# Fitting an antibody to a Methylophaga DUF3240 protein

An aspartate on one of the target's helices meets both chains of the starting antibody Fv. The target is a DUF3240 domain-containing protein from unclassified Methylophaga.

Target sequence: MNKCLLTIIAVPKIEDVLVDWLLNRPDITGFTSLSASGHGTGHEMSVSEQVTGRRKQIALWIELEQNLAEAVITGLEEDFQNTGIHYWLMPLLKSGSI

Starting antibody: VH: EVQLVQSGAEVKKPGASVKVSCKASGYDFTFYSMYWVRQAPGQGLEWIGEIRPSNGETNFNEKFKSRATLTVDTSTSTAYLELSSLRSEDTAVYYCAREFGMKYWGQGTLVTVSS VL: DIQMTQSPSSLSASVGDRVTITCKASQNIRYKFAWFQQKPGKAPKGLIYSAILRASGVPSRFSGSGSGTDFTLTISSLQPEDFATYYCQQSESYPLTFGQGTKVEIK

Co-folded model of the target and the binder:
């Protein structure tokens, strides 16, 4: 089974751009976005983030075939350079719809 | 690296047609629309239309819709603009530019229409 | 059609100056907005896309801000290579439209 979960972590200010970019791709049929809080050693933080110790982030969960996920990753690296995006790709043991 | 390389300059008479090519490299050609833009001498930029290589869908500025044809050849990663019924006011540099901010542009193709 | 109006149409500035160019859209275009630089005889070069994102290889002295209808390009310290014409553009609605351009000249 070649189904994978591509997870993309991004700052909120690029959420709309990233979402529209994904939805414009012919290989993306849908995904889920989540609000997230990042923890750890970050780069420059806003005043609010310095006070709370939490970095506001979004997470995108995209279920797709591995070859398509690799193409999306290549596109992210080309079009979203220096935006601070993190991603990882995990194999799925099973997925489906009821 | 992304490159858009266009065909060479053309000189045409009024009423003729011109076909400009734009060969793309350095990205997946089917994932982005190709835009066409022109610039008359000493003037600003004018959007002609776009084509999505994955499905052939087009959108046009109404000004050009009756005379412009956009096509792609995905096997060679090449987009084409054909403009028919040329007039002197069609004299311009014609550019291709890739979707997503138009951050990549071809070098331009000068089309001169003169009697 | 969405009209994009740049201000000023031209300006004269010295090396080291802070330069600000504005662009107004006739209706809300969200973030579907870009800035381009064009030097004489050359193709336009993308500077800022999605209103605020710098294109690869663009110096940090260029910044974009704004959303909705009012957008700004700022050059924090003008350099000799920055003398050019700058265009804004919207991609929210068809037809895609450009501003009339702002020519930045050496004083």
């Amino acid at each position: 089974m070649n189904k994978c979960l591509l997870t993309i972590i991004a700052v909120p200010k690029i959420e709309d751009v990233l979402v529209d970019w994904l939805l414009n791709r012919p290989d993306i049929t849908g995904f889920t976005s989540l609000s997230a809080s990042g923890h750890g050693t970050g780069h420059e933080m806003s005043v609010s983030e310095q006070v709370t110790g939490r970095r506001k982030q979004i997470a995108l969960w995209i279920e797709l075939e591995q070859n398509l996920a690799e193409a999306v990753i290549t596109g992210l690296e080309e079009d979203f350079q220096n935006t601070g995006i993190h991603y990882w790709l995990m194999p799925l043991l099973k997925s489906g719809s009821i | 690296e992304v490159q858009l390389v266009q065909s060479g300059a053309e000189v045409k008479k009024p009423g003729a047609s011109v076909k400009v090519s734009c060969k793309a490299s350095g990205y997946d050609f089917t994932f982005y629309s190709m835009y066409w833009v022109r610039q008359a001498p000493g003037q600003g930029l004018e959007w002609i239309g776009e084509i999505r290589p994955s499905n052939g869908e087009t959108n046009f500025n109404e000004k050009f819709k009756s005379r412009a044809t956009l096509t792609v050849d995905t096997s060679t990663s090449t987009a084409y603009l054909e403009l028919s019924s040329l007039r002197s006011e069609d004299t311009a540099v014609y550019y291709c530019a890739r979707e997503f901010g138009m951050k990549y542009w071809g070098q331009g193709t000068l089309v001169t229409v003169s009697s | 059609d969405i009209q994009m109006t740049q201000s000023p149409s031209s300006l004269s500035a010295s090396v080291g100056d802070r330069v600000t160019i504005t662009c107004k859209a006739s209706q809300n275009i969200r973030y579907k907005f870009a800035w381009f630089q064009q030097k004489p005889g050359k193709a336009p070069k993308g500077l800022i896309y999605s209103a605020i994102l710098r294109a690869s290889g663009v110096p940090s002295r260029f910044s974009g801000s704004g959303s909705g209808t009012d957008f700004t390009l700022t050059i924090s310290s003008l350099q000799p290579e920055d003398f050019a014409t700058y265009y804004c553009q919207q991609s929210e609605s068809y037809p895609l439209t450009f501003g009339q351009g702002t020519k930045v000249e050496i004083k």

That aspartate is target D79, in a site that mixes acids such as D20 and E78 with hydrophobic V17, W21 and F80. Numbering is sequential along each chain and follows no antibody scheme. All structures and binding changes here are computed, not measured.

## Variant 1

Heavy-chain Y32 packs against and hydrogen-bonds to target D79, while heavy-chain R52 bonds to the backbone of target N24. Do Y32F and R52K leave the target bound more firmly than the starting design does?

Prediction: No, far less firmly. No reliable bound structure emerges. Removing the hydroxyl and the guanidinium may cost both hydrogen bonds, but their effects cannot be separated.

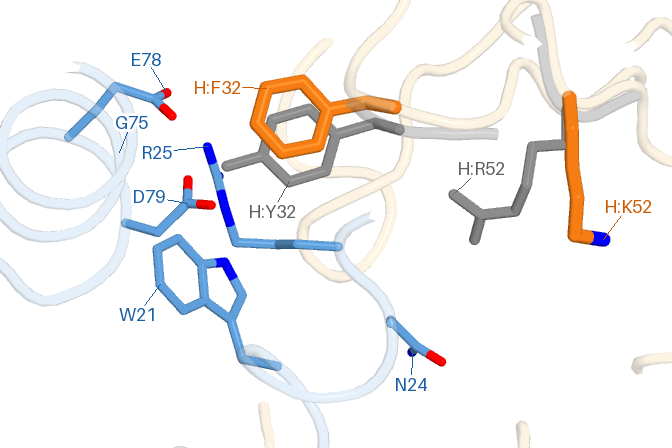
Heavy-chain Y32F and R52K laid onto the earlier pose, with old side chains gray, new ones orange, and target residues, including N24 and D79, blue. Only one of the repeated predictions is pictured each time, with dashes for its possible hydrogen bonds; some don't hold up in repeat predictions, and the text doesn't count them.

## Variant 2

In CDR-H3, heavy-chain R98 forms salt bridges with target E78 and D79, and heavy-chain F100 rests on target V17, W21, D79 and F80. How does binding shift, if at all, with R98Y and F100D?

Prediction: It shifts sharply downward. The antibody's placement is uncertain. Losing a positive charge and replacing a ring with an acid probably suits this acidic, partly hydrophobic patch poorly.

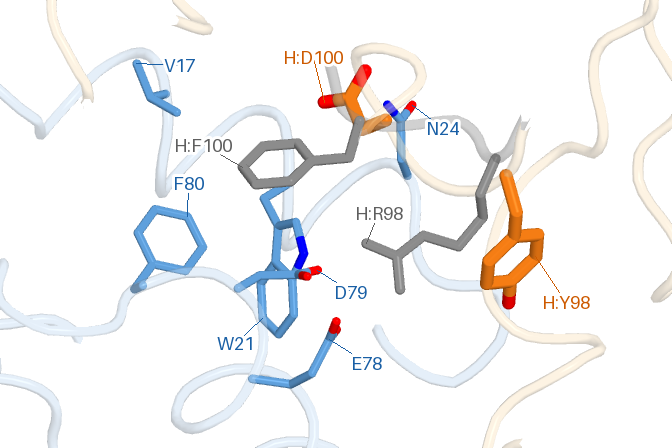
Heavy-chain R98Y and F100D laid onto the earlier pose, near target W21, E78 and D79.

## Variant 3

Heavy-chain Y104 touches and hydrogen-bonds to target E78, while heavy-chain F100 covers the hydrophobic patch. Are F100L and Y104L worth making?

Prediction: Probably not; binding is expected to fall steeply. The complex cannot be modelled with confidence. Leucine is hydrophobic, but may lack the reach of these rings, and it has no hydroxyl.

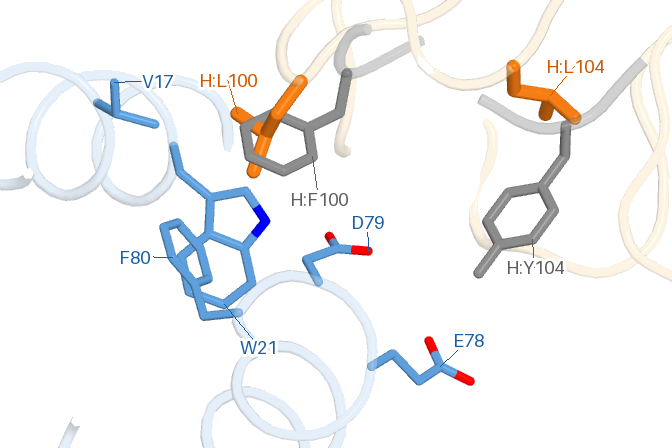
Heavy-chain F100L and Y104L with target V17, W21, E78 and F80.

## Variant 4

Heavy-chain R98 and Y104 both engage target E78. After R98Y and Y104K, does the antibody bind more or less avidly?

Prediction: Less avidly, it seems. The new contacts are uncertain, but moving the positive charge apparently fails to replace the original arrangement.

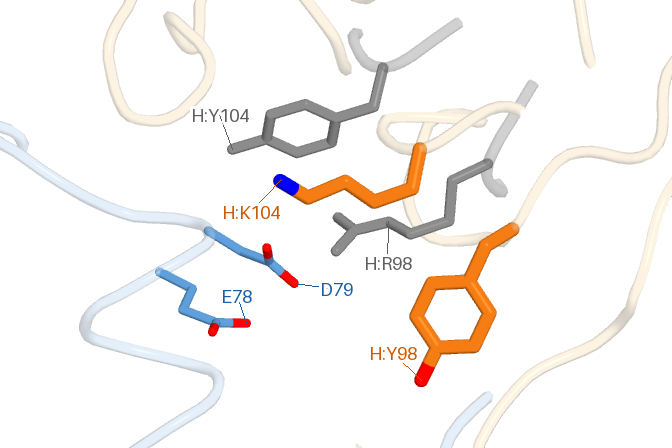
Heavy-chain R98Y and Y104K with target E78 and D79.

## Variant 5

Heavy-chain Y32 bonds to target D79. Light-chain Y31 lies against target D16, V17 and D20, hydrogen-bonding to D20 and the D16 backbone. Should heavy-chain Y32W and light-chain Y31P go into affinity maturation?

Prediction: No; they seem to undermine binding. With no dependable structure, we can only suspect that tryptophan crowds its neighbours or proline distorts CDR-L1.

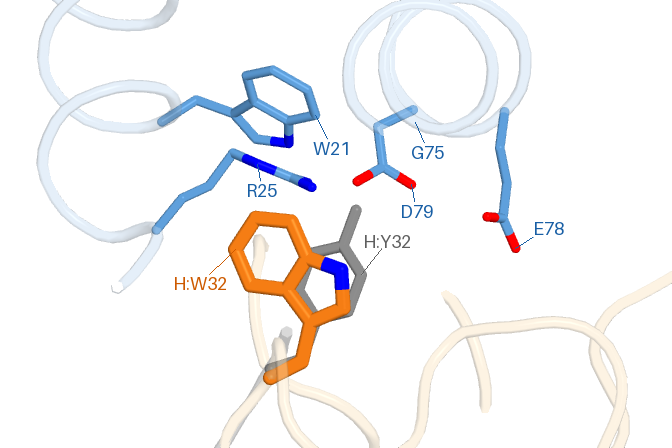
Heavy-chain Y32W with target W21, R25 and D79.

## Variant 6

In CDR-H1, heavy-chain F31 touches target R25, P26, D27 and A71, and heavy-chain Y32 meets target D79. Would F31I and Y32L hold the target more firmly?

Prediction: No, much less firmly. No convincing binding arrangement appears. Branched side chains may substitute poorly for flat rings here.

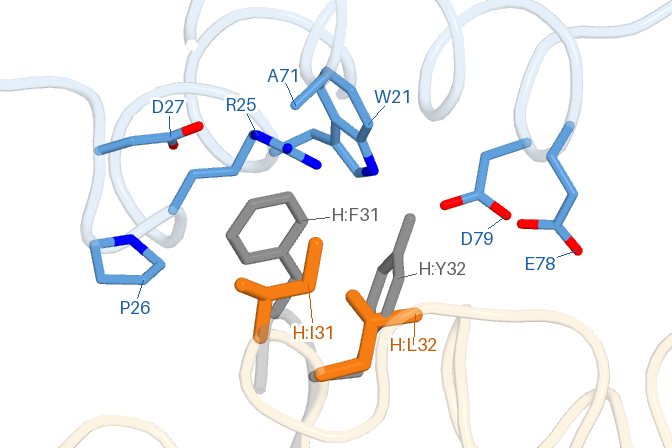
Heavy-chain F31I and Y32L laid onto the earlier pose, near target R25, P26 and D79.

## Variant 7

Heavy-chain S54 touches target P26, and light-chain Y31 hydrogen-bonds to target D16 and D20. Which way does binding move with heavy-chain S54Y and light-chain Y31F?

Prediction: It moves upward, and this variant replaces the start as the current lead. Heavy-chain Y54 still meets target P26. Light-chain F31 keeps its packing without the hydrogen bonds, and heavy-chain K103 loses its bond to the target D79 backbone. A ring against proline may pack better than serine, though either mutation could supply the gain.

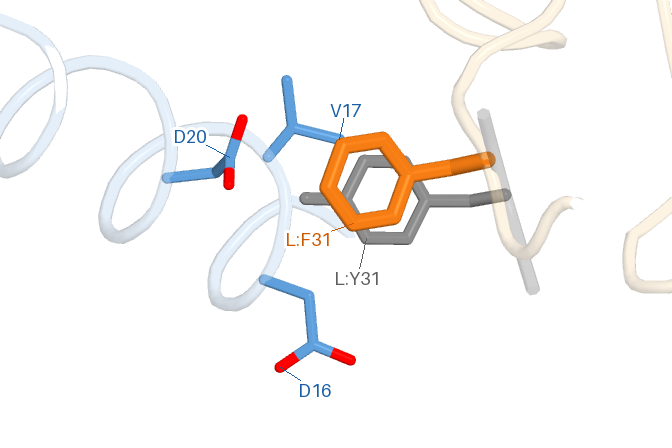
Light-chain Y31F with target D16, V17 and D20.

## Variant 8

Light-chain S56, in CDR-L2, hydrogen-bonds to target Q81. Is S56G worth it?

Prediction: Not for binding; little change is expected, and the current lead stays. Glycine only grazes target Q81, suggesting that the bond contributes little.

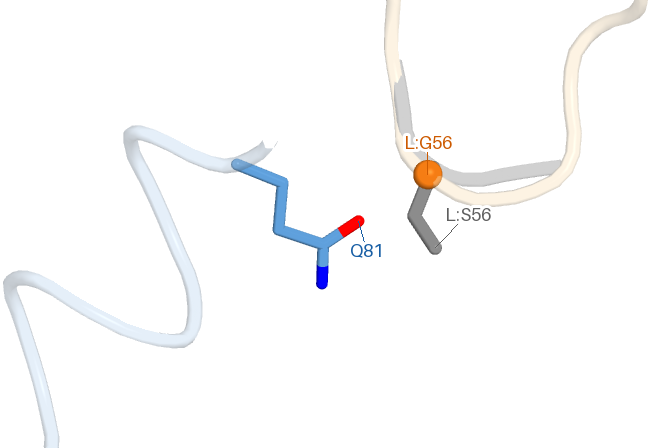
Light-chain S56G with target Q81.

## Variant 9

Heavy-chain F100 sits against target V17, W21, D79 and F80. After F100N alone, is binding more or less avid?

Prediction: Less avid, apparently. Asparagine touches and hydrogen-bonds to target D79 but gives up the hydrophobic neighbours. The new bond probably cannot repay the lost packing.

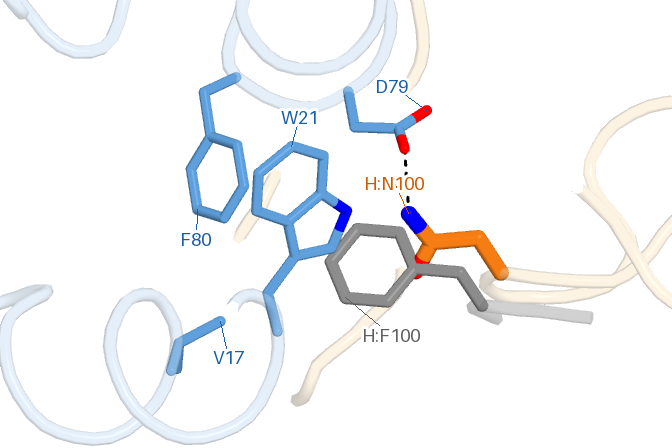
Heavy-chain F100N with target V17, W21, D79 and F80.

## Variant 10

Heavy-chain Y32 bonds to target D79, and light-chain L53 leans on target F80. Do heavy-chain Y32L and light-chain L53Y belong in a maturation round?

Prediction: No; they seem to weaken binding greatly. The bound geometry is unclear. Every replacement of heavy-chain Y32 so far accompanies a loss, which casts suspicion on it, although none is made alone.

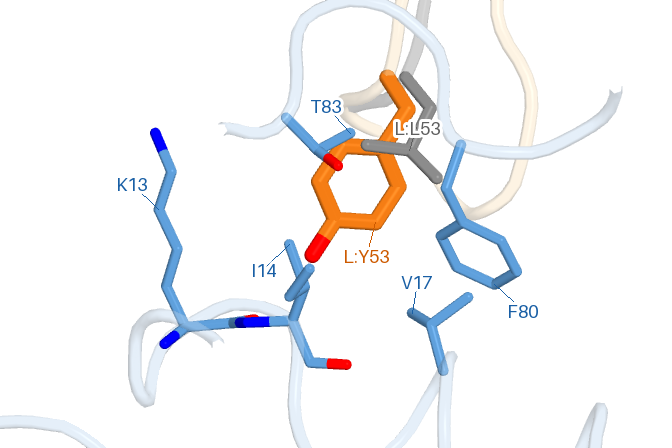
Light-chain L53Y laid onto the earlier pose, near target I14, F80 and T83.

## Variant 11

Heavy-chain E99, in CDR-H3, hydrogen-bonds to target N24. Does E99I give a firmer hold than the current lead has?

Prediction: No, a weaker one. Isoleucine makes no lasting target contact, so glutamate's polar end is probably useful, even at this acid-rich site.

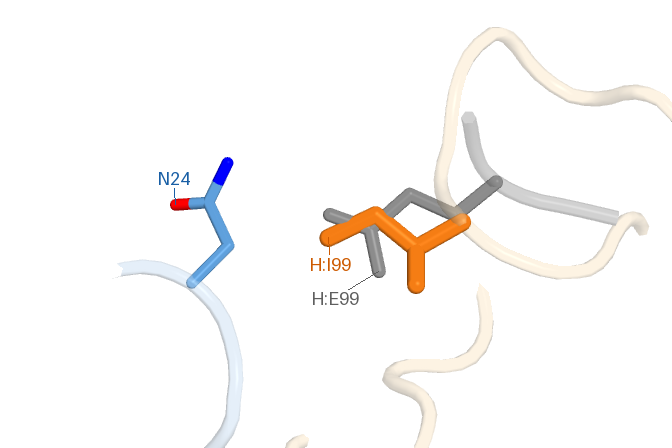
Heavy-chain E99I with target N24.

## Variant 12

Light-chain L53 touches target F80, and light-chain S56 bonds to target Q81. How does binding respond to L53W with S56G?

Prediction: It rises, and both mutations join the current lead. Tryptophan spreads across target K13, I14 and T83, while glycine scarcely reaches target Q81. Since S56G alone changes little, the broad indole ring probably earns the gain.

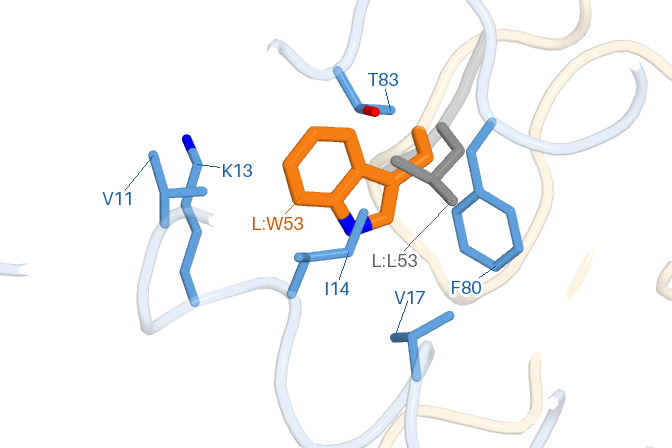
Light-chain L53W with target K13, I14, F80 and T83.

## Variant 13

Light-chain W53 now spans target K13, I14 and T83. Is W53F worth making?

Prediction: Probably not; binding is expected to fall. Phenylalanine retains only target I14, suggesting that the smaller ring covers too little of this surface.

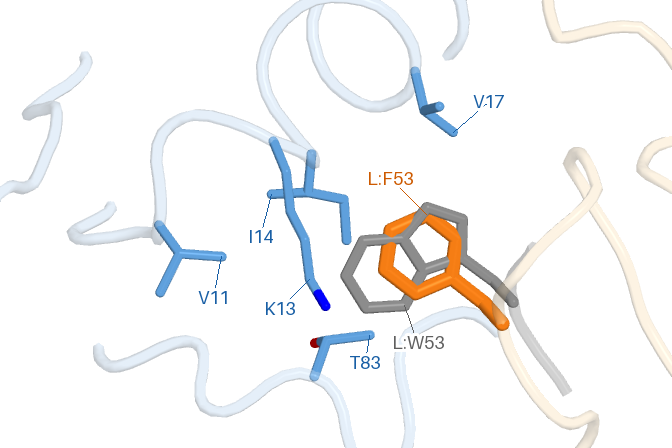
Light-chain W53F with target K13, I14 and T83.

## Variant 14

Heavy-chain D28, in CDR-H1, has no persistent target contact. After D28S, does the antibody bind more or less avidly?

Prediction: More avidly, it seems, and this becomes the current lead. Serine also makes no stable contact, but heavy-chain Y32 gains packing against target W21. Direct contacts do not explain the result; removing the charge might ease repulsion from the target's acids or let the loop settle differently.

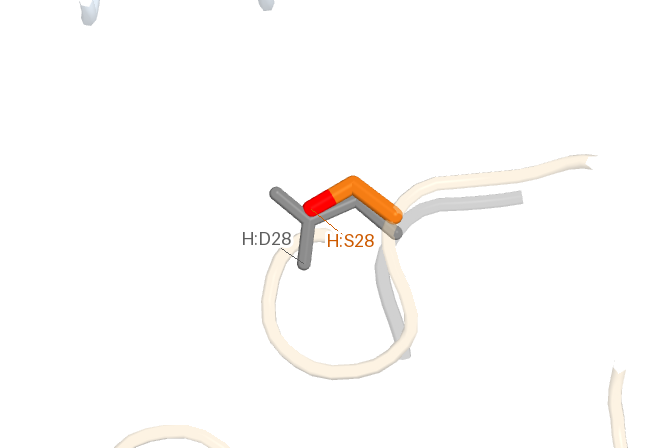
Heavy-chain D28S, with no target residue near enough to draw.

## Variant 15

Heavy-chain F31 now nestles among target W21, R25, P26, A71 and V72, its backbone bonding to R25. Light-chain W53 covers target K13, I14 and T83. Should heavy-chain F31Y and light-chain W53F go into affinity maturation?

Prediction: No; they seem to undermine binding severely. Heavy-chain Y31 bonds to target D27 but leaves W21 and V72, and light-chain F53 trades target T83 for V17. Heavy-chain Y32 loses target W21 and R25, and heavy-chain Y54 loses its bond to target D27, although heavy-chain K103 gains a salt bridge to target D79. W53F alone costs less on the previous lead, so the added hydroxyl may also unseat CDR-H1.

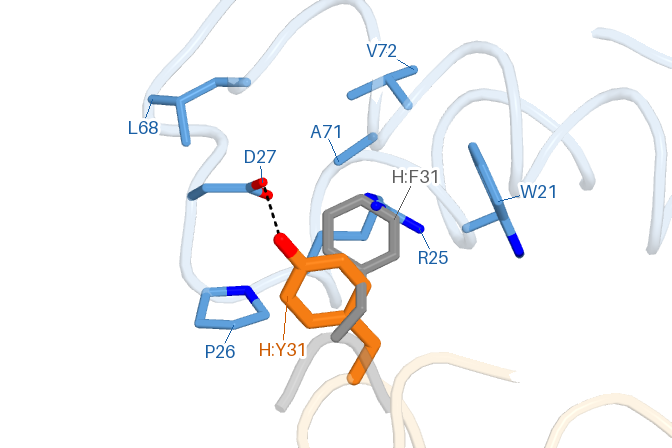
Heavy-chain F31Y with target W21, R25, D27 and V72.

## Variant 16

Heavy-chain F31 occupies that same niche, and heavy-chain R52 bonds to the target N24 backbone. Do F31H and R52Y leave the target bound more firmly?

Prediction: No, far less firmly. Heavy-chain Y52 preserves the backbone bond. Heavy-chain H31 bonds to target R25 and touches P26, but loses W21, A71 and V72. Heavy-chain Y32, Y54 and K103 change as in variant 15. Lost hydrophobic packing is a plausible cause, though R52Y may contribute.

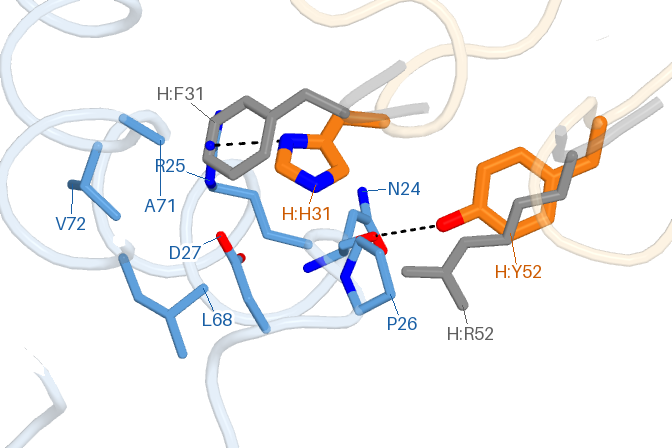
Heavy-chain F31H and R52Y with target N24, R25, P26 and A71.

## What the predictions favor

The best design is variant 14, predicted to bind far better than the start. It carries heavy-chain D28S and S54Y with light-chain Y31F, L53W and S56G, and its interface is modelled with confidence.

Final antibody: VH: EVQLVQSGAEVKKPGASVKVSCKASGYSFTFYSMYWVRQAPGQGLEWIGEIRPYNGETNFNEKFKSRATLTVDTSTSTAYLELSSLRSEDTAVYYCAREFGMKYWGQGTLVTVSS VL: DIQMTQSPSSLSASVGDRVTITCKASQNIRFKFAWFQQKPGKAPKGLIYSAIWRAGGVPSRFSGSGSGTDFTLTISSLQPEDFATYYCQQSESYPLTFGQGTKVEIK

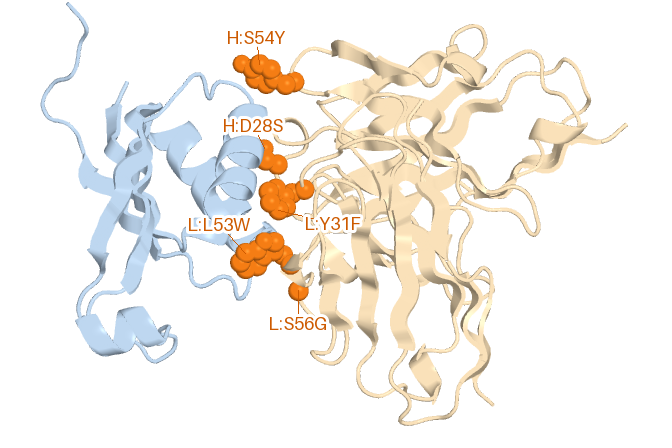
The final complex, with the target pale blue, the antibody pale orange and side chains that differ from the start as orange spheres.

The predictions favor aromatic rings on the target's hydrophobic surfaces: heavy-chain F100 on target V17, W21 and F80, heavy-chain F31 among target W21, P26, A71 and V72, and light-chain W53 across target K13, I14 and T83.

Around these, they favor keeping polar partners, although most are never varied alone. Heavy-chain Y32 and R98 engage target D79, heavy-chain Y104 lies against target E78, heavy-chain E99 now pairs with target R25, and light-chain K32 pairs with target D20. Heavy-chain Y54 fits beside target P26 and D27, serine is preferred to aspartate at heavy-chain position 28, and the hydroxyls at light-chain positions 31 and 56 appear dispensable.

The predictions argue against shrinking the central rings, making them more polar, or stripping away the partners of target D79. At heavy-chain positions 31 and 100, a new hydrogen bond appears to be a poor trade for broad hydrophobic packing.